Mutating a minibinder against a bacterial Pleckstrin homology domain

The target was a bacterial Pleckstrin homology domain-containing protein from Bacillota.

Target sequence: MQELLVKGEEAVAAYKTIRDSAVFTNKRLIVRDAQGLSGKKVEIYSLPYTSINMWSTENAGKLLDLNAEVELWTRAGHIKVNLRKGIDVRKFDRLIANAILKN

Starting binder sequence: SAEAEALERMKFDVRVGVIGMARRGFTREEIEENLQKLLAYYKRRHAGMSKKSWNRLKEKFYKFLDEALAEAAQ

Computed backbone of the complex, before any changes:
Amino acid sequence: MQELLVKGEEAVAAYKTIRDSAVFTNKRLIVRDAQGLSGKKVEIYSLPYTSINMWSTENAGKLLDLNAEVELWTRAGHIKVNLRKGIDVRKFDRLIANAILKN
Amino acid sequence: SAEAEALERMKFDVRVGVIGMARRGFTREEIEENLQKLLAYYKRRHAGMSKKSWNRLKEKFYKFLDEALAEAAQ
Repeated sequence: MQELLVKGEEAVAAYKTIRDSAVFTNKRLIVRDAQGLSGKKVEIYSLPYTSINMWSTENAGKLLDLNAEVELWTRAGHIKVNLRKGIDVRKFDRLIANAILKN
Repeated sequence: SAEAEALERMKFDVRVGVIGMARRGFTREEIEENLQKLLAYYKRRHAGMSKKSWNRLKEKFYKFLDEALAEAAQ
């Protein structure tokens, strides 16, 4: 992950996903997406915050013992991120919102 | 309640998304198109919801969208 960051870029938060991770930086959201038709394809998405049009988090509400899904509608397309259980999606949601409003 | 919290989060997310798109120069029509994608996703995710409950949620969604568009125009 450190090798992907550019000069002046730093990681702000990192979340483990089912098959990989999602990292917020001061410039972008970096997502490794393990969704493939064969189930083995892994892609890395670099998503500047200004590329995110809308998003949705599957609200487990008081059910943090379930895996959560985050949907992103971006300039690059529709992206799904599967967070490991125990992660509070409200914090993830707020991080996206603040990043959009700051930029 | 869980329902009230979900509605407040939707209101916030719609507001943020609309304002963000407006700041990037999106037209009203482009913003509405993106929000329609989100609404279609909500319909699929909540397919087990009664027609009455879905219509109420949809009504709230459009109210939040209208409010956000008005704010963005200021």

All structures and effects described here were computed with a structural model, so they are plausible predictions that no measurement has confirmed.

The first variant changed the binder's R to S at position 9, R to H at position 24 and F to L at position 26. Predicted binding was much weaker. In the first helix, R9 had hydrogen-bonded to target T57, and R24 to target N53 and the backbone of T50 and I52. F26, in the loop between the helices, had rested against target N53. The variant could not be placed reliably on the target, so the loss could not be traced to any one mutation.

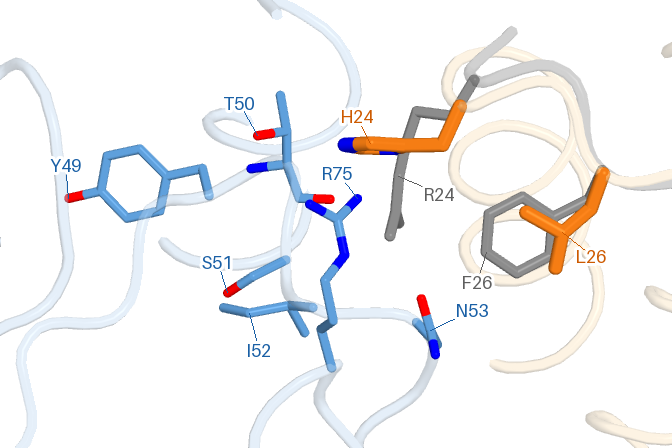
Binder positions 24 (R to H) and 26 (F to L), overlaid on the earlier pose near target T50, I52, N53 and R75, with old side chains gray, new ones orange and target residues blue. Here and below, any dashes link polar atoms that lie close in one sampled model; a bond that most other predictions lack is treated as absent in the text.

Returning to the starting design, the next variant combined D to R at position 13, G to S at position 17 and H to Y at position 46. Predicted affinity increased greatly. Binder D13 had lain against target W55, with its negative charge close to that of target D93. R13 formed salt bridges with target D93 and E58, hydrogen-bonded to T57 and lay along W55, S56 and T57. S17 settled against target M54, which glycine had only grazed, and Y46 in the second helix gained a hydrogen bond to target E58. Turning repulsion into attraction was a plausible source of the gain, although no mutation was tested separately. This became the best design so far, and all three mutations were carried forward.

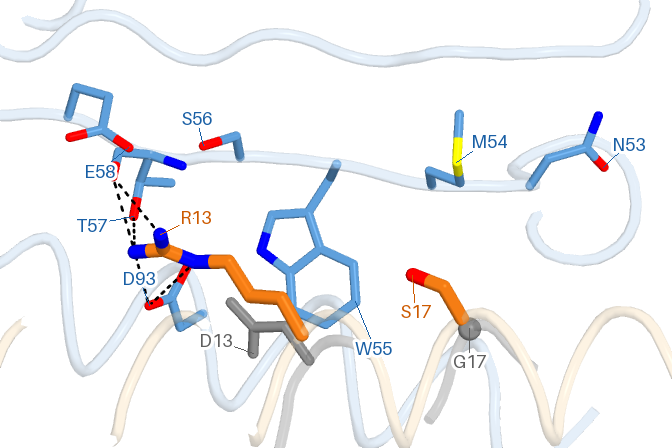
Binder positions 13 (D to R) and 17 (G to S), with target M54, W55, T57, E58 and D93.

Changing R to H at position 23, F to V at position 26 and L to R at position 38 was predicted to be strongly deleterious. Binder R23 had hydrogen-bonded to the backbone of target L101, F26 had touched target N53, and L38 in the second helix had covered target M54 and W73. No dependable arrangement of the new complex emerged. A charge on that nonpolar patch may have been costly, but so may the shorter side chains at 23 and 26.

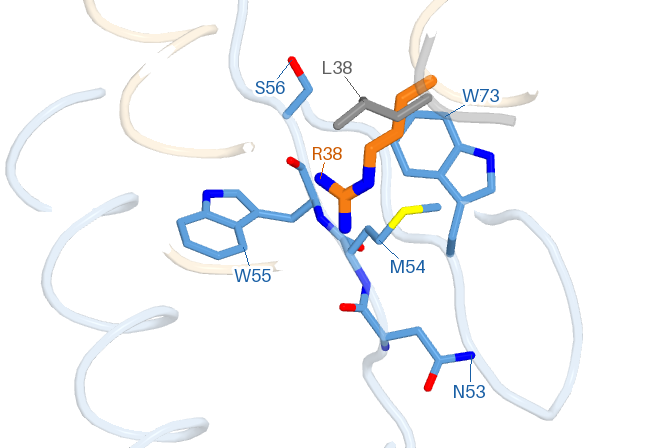
Binder position 38 (L to R), overlaid on the earlier pose beside target M54 and W73.

With M to Y at position 21, in the first helix, the modelled interaction got much weaker. Tyrosine touched the same target strand residues as methionine, N53 and M54, but its neighbors suffered. Binder R24 lost its hydrogen bond to the target's I52 backbone, F26 left target N53, and N34 left target M54. A rigid ring probably crowded a space that flexible methionine could adapt to.

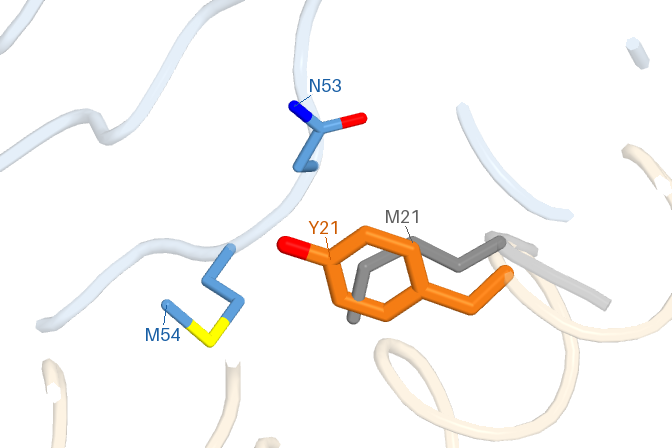
Binder position 21 (M to Y), with target N53 and M54.

The mutation R to Y at position 24 was predicted to impair binding severely. Binder R24 had lain against target T50 while hydrogen-bonding to N53 and the backbone of T50 and I52. With tyrosine, the binder's placement became uncertain. Arginine can donate hydrogen bonds in several directions at once, which a lone hydroxyl presumably could not reproduce.

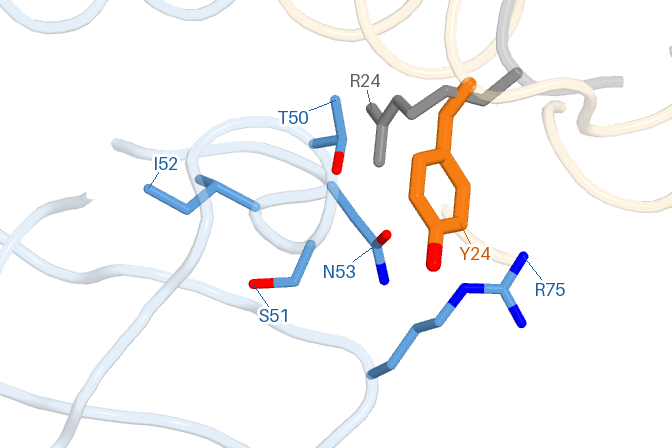
Binder position 24 (R to Y), with target T50, I52, N53 and R75.

R to H at position 24, now on its own, also gave much weaker predicted binding. Histidine stayed against target T50 and formed hydrogen bonds with target R75 and the backbone of N103, but arginine's bonds to T50, I52 and N53 were gone. Binder Y46 also lost its bond to target E58. The new hydrogen bonds were apparently poor substitutes for the old.

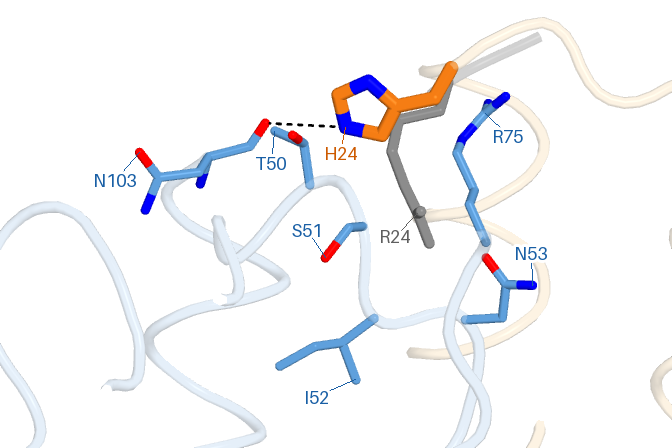
Binder position 24 (R to H), with target T50, I52, N53, R75 and N103.

In the second helix, N to T at position 34 was predicted to be neutral. Both small polar side chains rested on target M54. Elsewhere, binder Y41 gained a hydrogen bond to target E69 and Y42 and Y46 leaned on target E58, while M21 lost contact with target M54. These shifts brought no clear advantage, and N34 was kept.

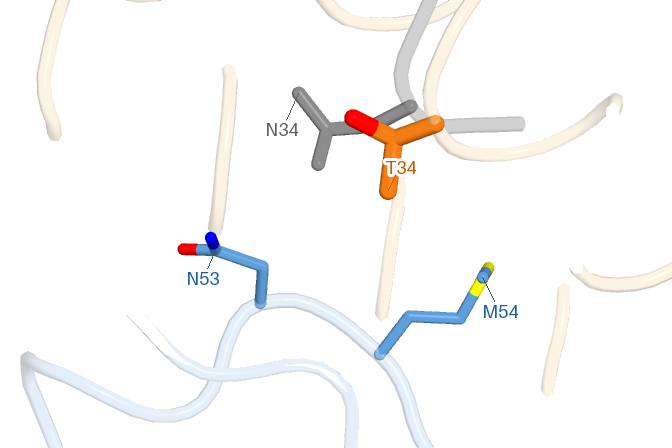
Binder position 34 (N to T), with target N53 and M54.

After R to L at position 24, predicted affinity decreased sharply. Leucine's side chain could make none of arginine's hydrogen bonds to target T50, I52 and N53, and the model found no trustworthy binding position. Aromatic, polar and aliphatic replacements had all fared badly, suggesting that this site needed arginine's combination of reach and hydrogen-bond donors.

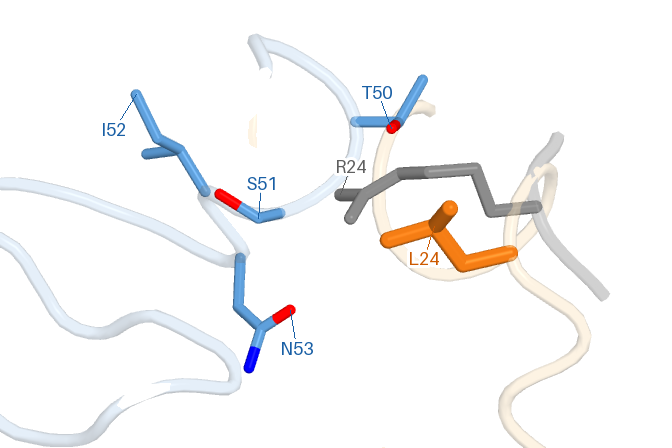
Binder position 24 (R to L), with target T50, S51, I52 and N53.

Another variant carried E to R at position 5, F to L at position 12 and L to E at position 38. The modelled interaction got far weaker. Binder E5 had formed a salt bridge with target R90, F12 had sat against target W55 and A97, and L38 against target M54 and W73. The new contacts could not be resolved. Charge repulsion at 5, a smaller side chain at 12 and an acid on a nonpolar surface at 38 could each have contributed.

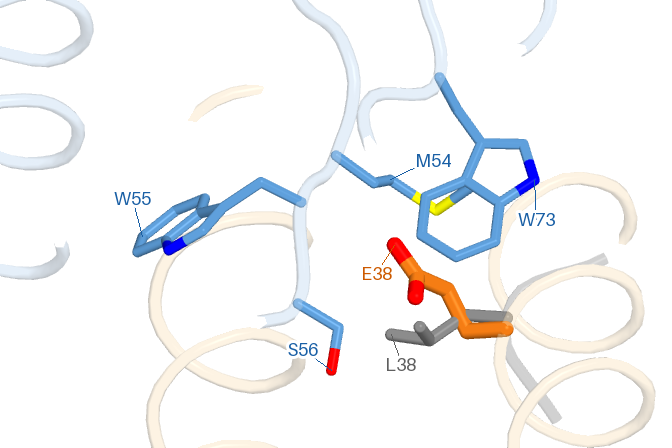
Binder position 38 (L to E), overlaid on the earlier pose beside target M54 and W73.

Together, M to N at position 21, R to L at position 24 and K to M at position 37 were predicted to impair binding greatly. Binder M21 had contacted target N53 and M54, R24 had bonded to target T50, I52 and N53, and K37 had lain on target W73. The variant had no well-defined docking. Since leucine at 24 had caused a large predicted loss alone, little could be learned about the other mutations.

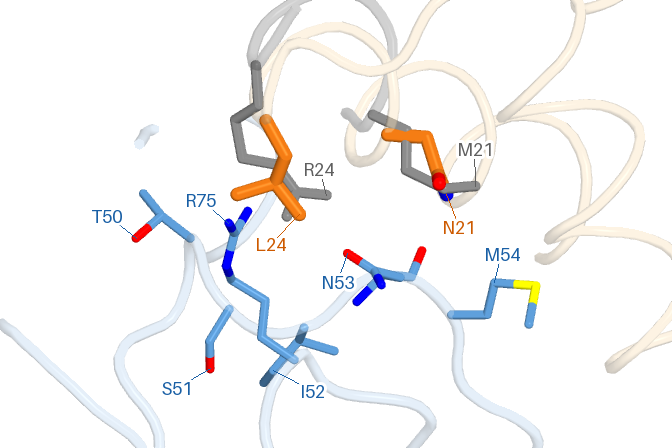
Binder positions 24 (R to L) and 21 (M to N), overlaid on the earlier pose near target T50, I52, N53 and M54.

K to R at position 37 left predicted affinity essentially unchanged. Lysine had rested on target W73, whereas arginine left that ring and only brushed target M54. The lysine's contact therefore seemed to contribute little. The mutation was not carried forward.

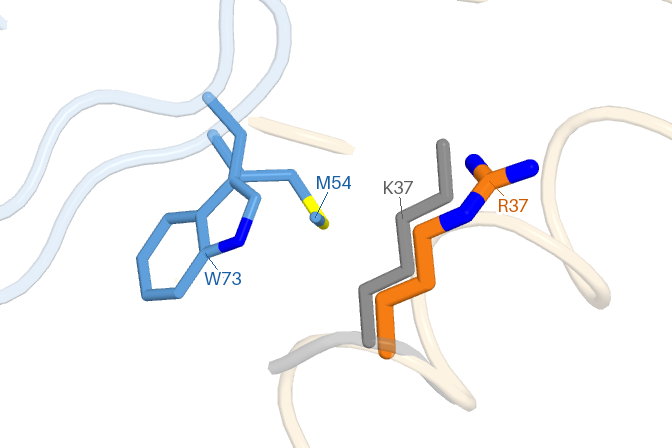
Binder position 37 (K to R), with target M54 and W73.

Predicted binding was far weaker with R to Y at position 9, V to S at position 16 and Y to M at position 41. Binder R9 had been near the like charge of target R90. V16 had nestled among target W55, A97, I100 and L101, where a strand and a helix form a hydrophobic patch, and Y41 had lain against target E58, E71 and W73. The model could not settle on a complex. Polar serine looked ill-suited to the patch, though its effect was not isolated.

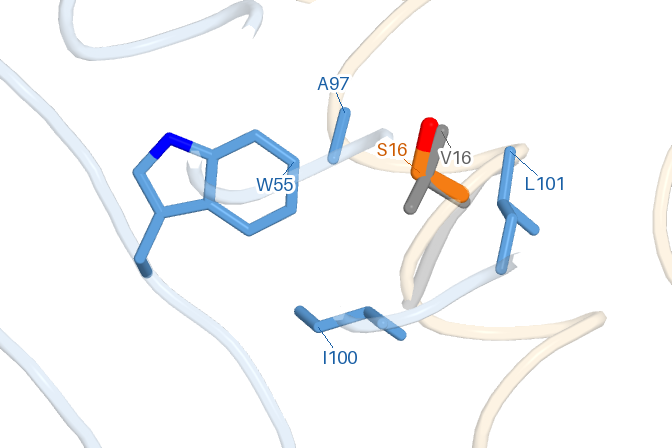
Binder position 16 (V to S), with target W55, A97, I100 and L101.

The single mutation Y to R at position 41, in the second helix, was predicted to be highly deleterious. Arginine kept tyrosine's contacts with target E71 and W73 and formed salt bridges with E69 and E71. However, it left target E58, the binder shifted, and binder Y46 lost its hydrogen bond to E58. Tyrosine's shape may have helped seat this helix in a way that complementary charge could not.

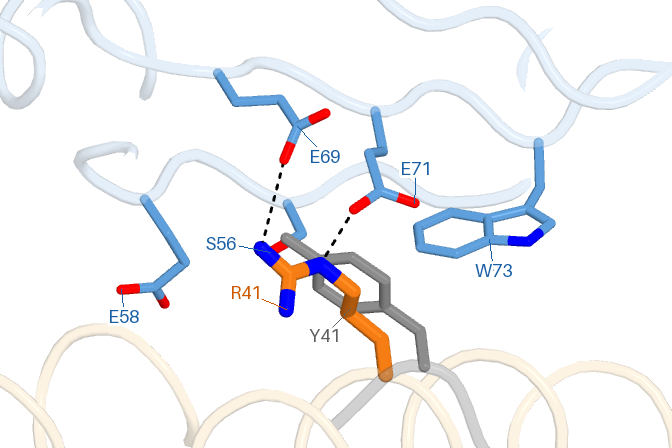
Binder position 41 (Y to R), with target E58, E69, E71 and W73.

L to F at position 35, also in the second helix, was predicted to improve binding. Both residues contacted target M54, but the larger ring may have fitted the methionine more snugly. Binder R9 gained a hydrogen bond to the target's T57 backbone, N34 bonded to target N53, and R13 pressed against target D93. Meanwhile binder F12 left target W55, and Y41 and Y46 lost their contacts with target E58. With such mixed changes, the contacts did not fully explain the gain. This became the best design so far, and later variants retained F35.

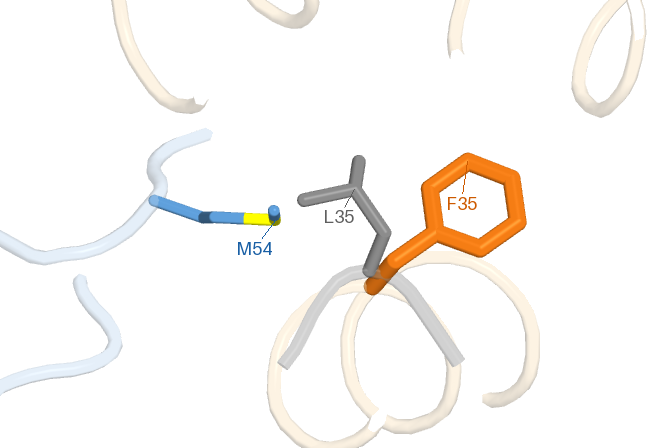
Binder position 35 (L to F), with target M54.

When K to A at position 37, Y to F at position 41 and Y to L at position 42 were combined, predicted affinity decreased. Binder A37 hardly reached target W73. F41 kept its contacts with target E71 and W73, but lost S56 and the hydrogen bond that Y41 now made to E69. L42 gave up tyrosine's hydrogen bonds to target S56 and E58, and binder R9 lost its bond to the target's T57 backbone. Removing both hydroxyls from this polar surface may have mattered, but this variant could not apportion the loss.

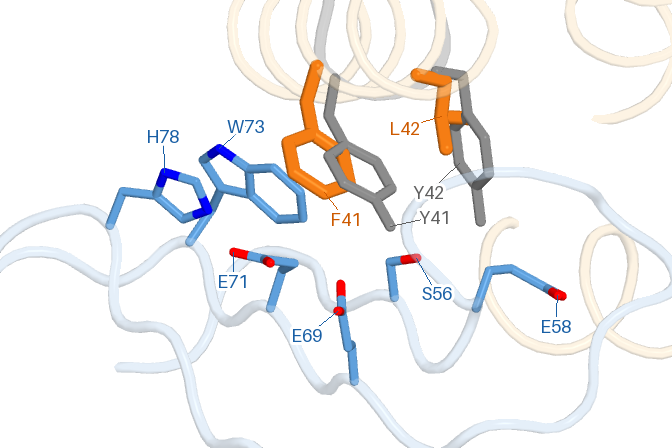
Binder positions 41 (Y to F) and 42 (Y to L), with target S56, E58, E69, E71 and W73.

The modelled interaction got much weaker with I to L at position 19, L to Y at position 38 and Y to H at position 41. Binder L19 largely lost isoleucine's contact with target L101, while Y38 stayed on target M54 and W73. H41 hydrogen-bonded to target E71 instead of E69 and left S56. Binder K37 also came off target W73, and R13 lost its bond to the target's T57 backbone. Altered side-chain shapes may have spoiled the fit of both helices, with no single cause identifiable.

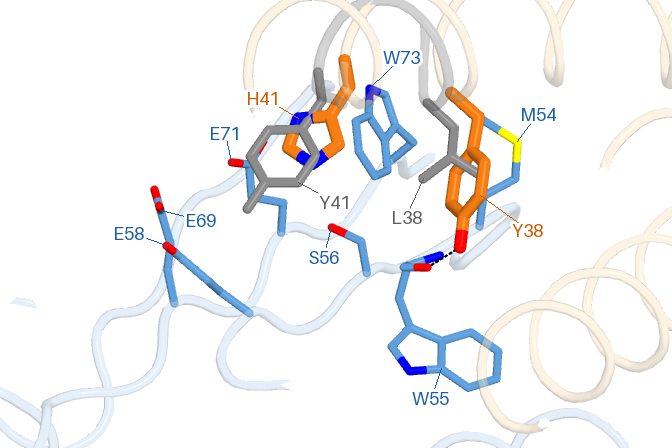
Binder positions 41 (Y to H) and 38 (L to Y), with target M54, S56, E69, E71 and W73.

Alone, K to A at position 37 made no appreciable difference to predicted binding. Alanine still touched target W73, as lysine had. Like the arginine variant, this suggested a tolerant position, here needing neither length nor charge. K37 stayed in place.

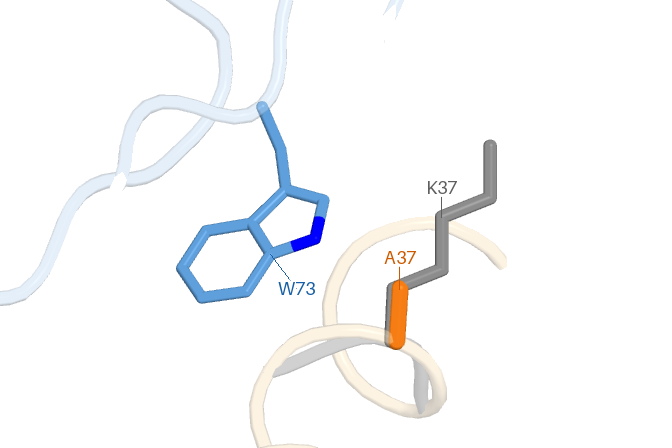
Binder position 37 (K to A), with target W73.

Y to L at position 42, by itself, was predicted to be neutral. Leucine lost tyrosine's hydrogen bonds to target S56 and E58 and scarcely touched either, although binder Y41 moved against E58, perhaps compensating. Y42 was kept. Because the mutations at 37 and 42 were each tolerated alone, the earlier loss with all three pointed to phenylalanine at 41 or to their combined effect.

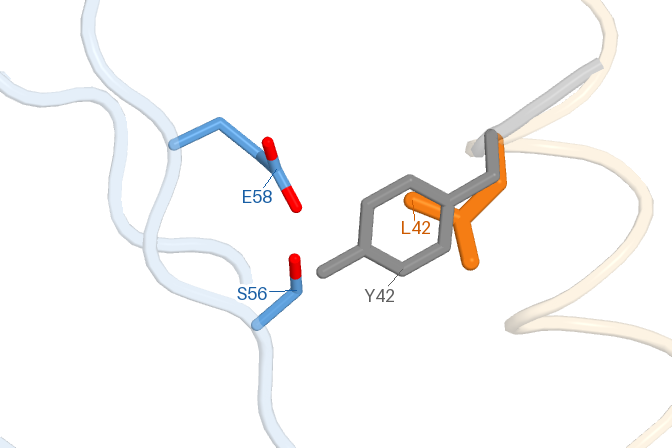
Binder position 42 (Y to L), with target S56 and E58.

The best design overall carried D to R at position 13, G to S at position 17, L to F at position 35 and H to Y at position 46. Its predicted binding was much stronger than the starting design's, and its interface was modelled with confidence.

Final binder sequence: SAEAEALERMKFRVRVSVIGMARRGFTREEIEENFQKLLAYYKRRYAGMSKKSWNRLKEKFYKFLDEALAEAAQ

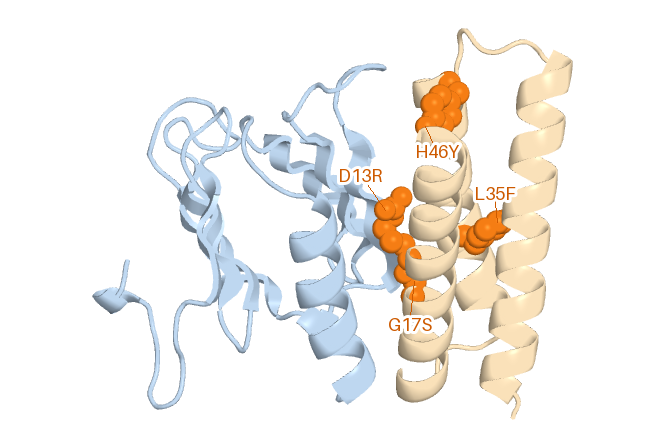
The final complex, with the target pale blue, the binder pale orange and side chains that differ from the start as orange spheres.

The predictions favored a binder that spanned the target's strands and neighboring helix, with arginine at 24 bonding to target N53 and the backbone of T50 and I52. They also favored arginine at 13, between target E58 and D93, though it arrived together with S17 and Y46. Around target M54, they preferred flexible methionine at 21 and phenylalanine at 35. Tyrosine suited position 41, against target W73 and E71 and bonded to E69. The binder's nonpolar F12, V16, I19 and L38 covered the target's hydrophobic surfaces, but were only changed in combinations. Positions 34, 37 and 42 tolerated the single mutations tried. The predictions argued most clearly against replacing R24, putting tyrosine at 21 or trading Y41 for arginine, and more tentatively against polar or charged side chains at 16 and 38.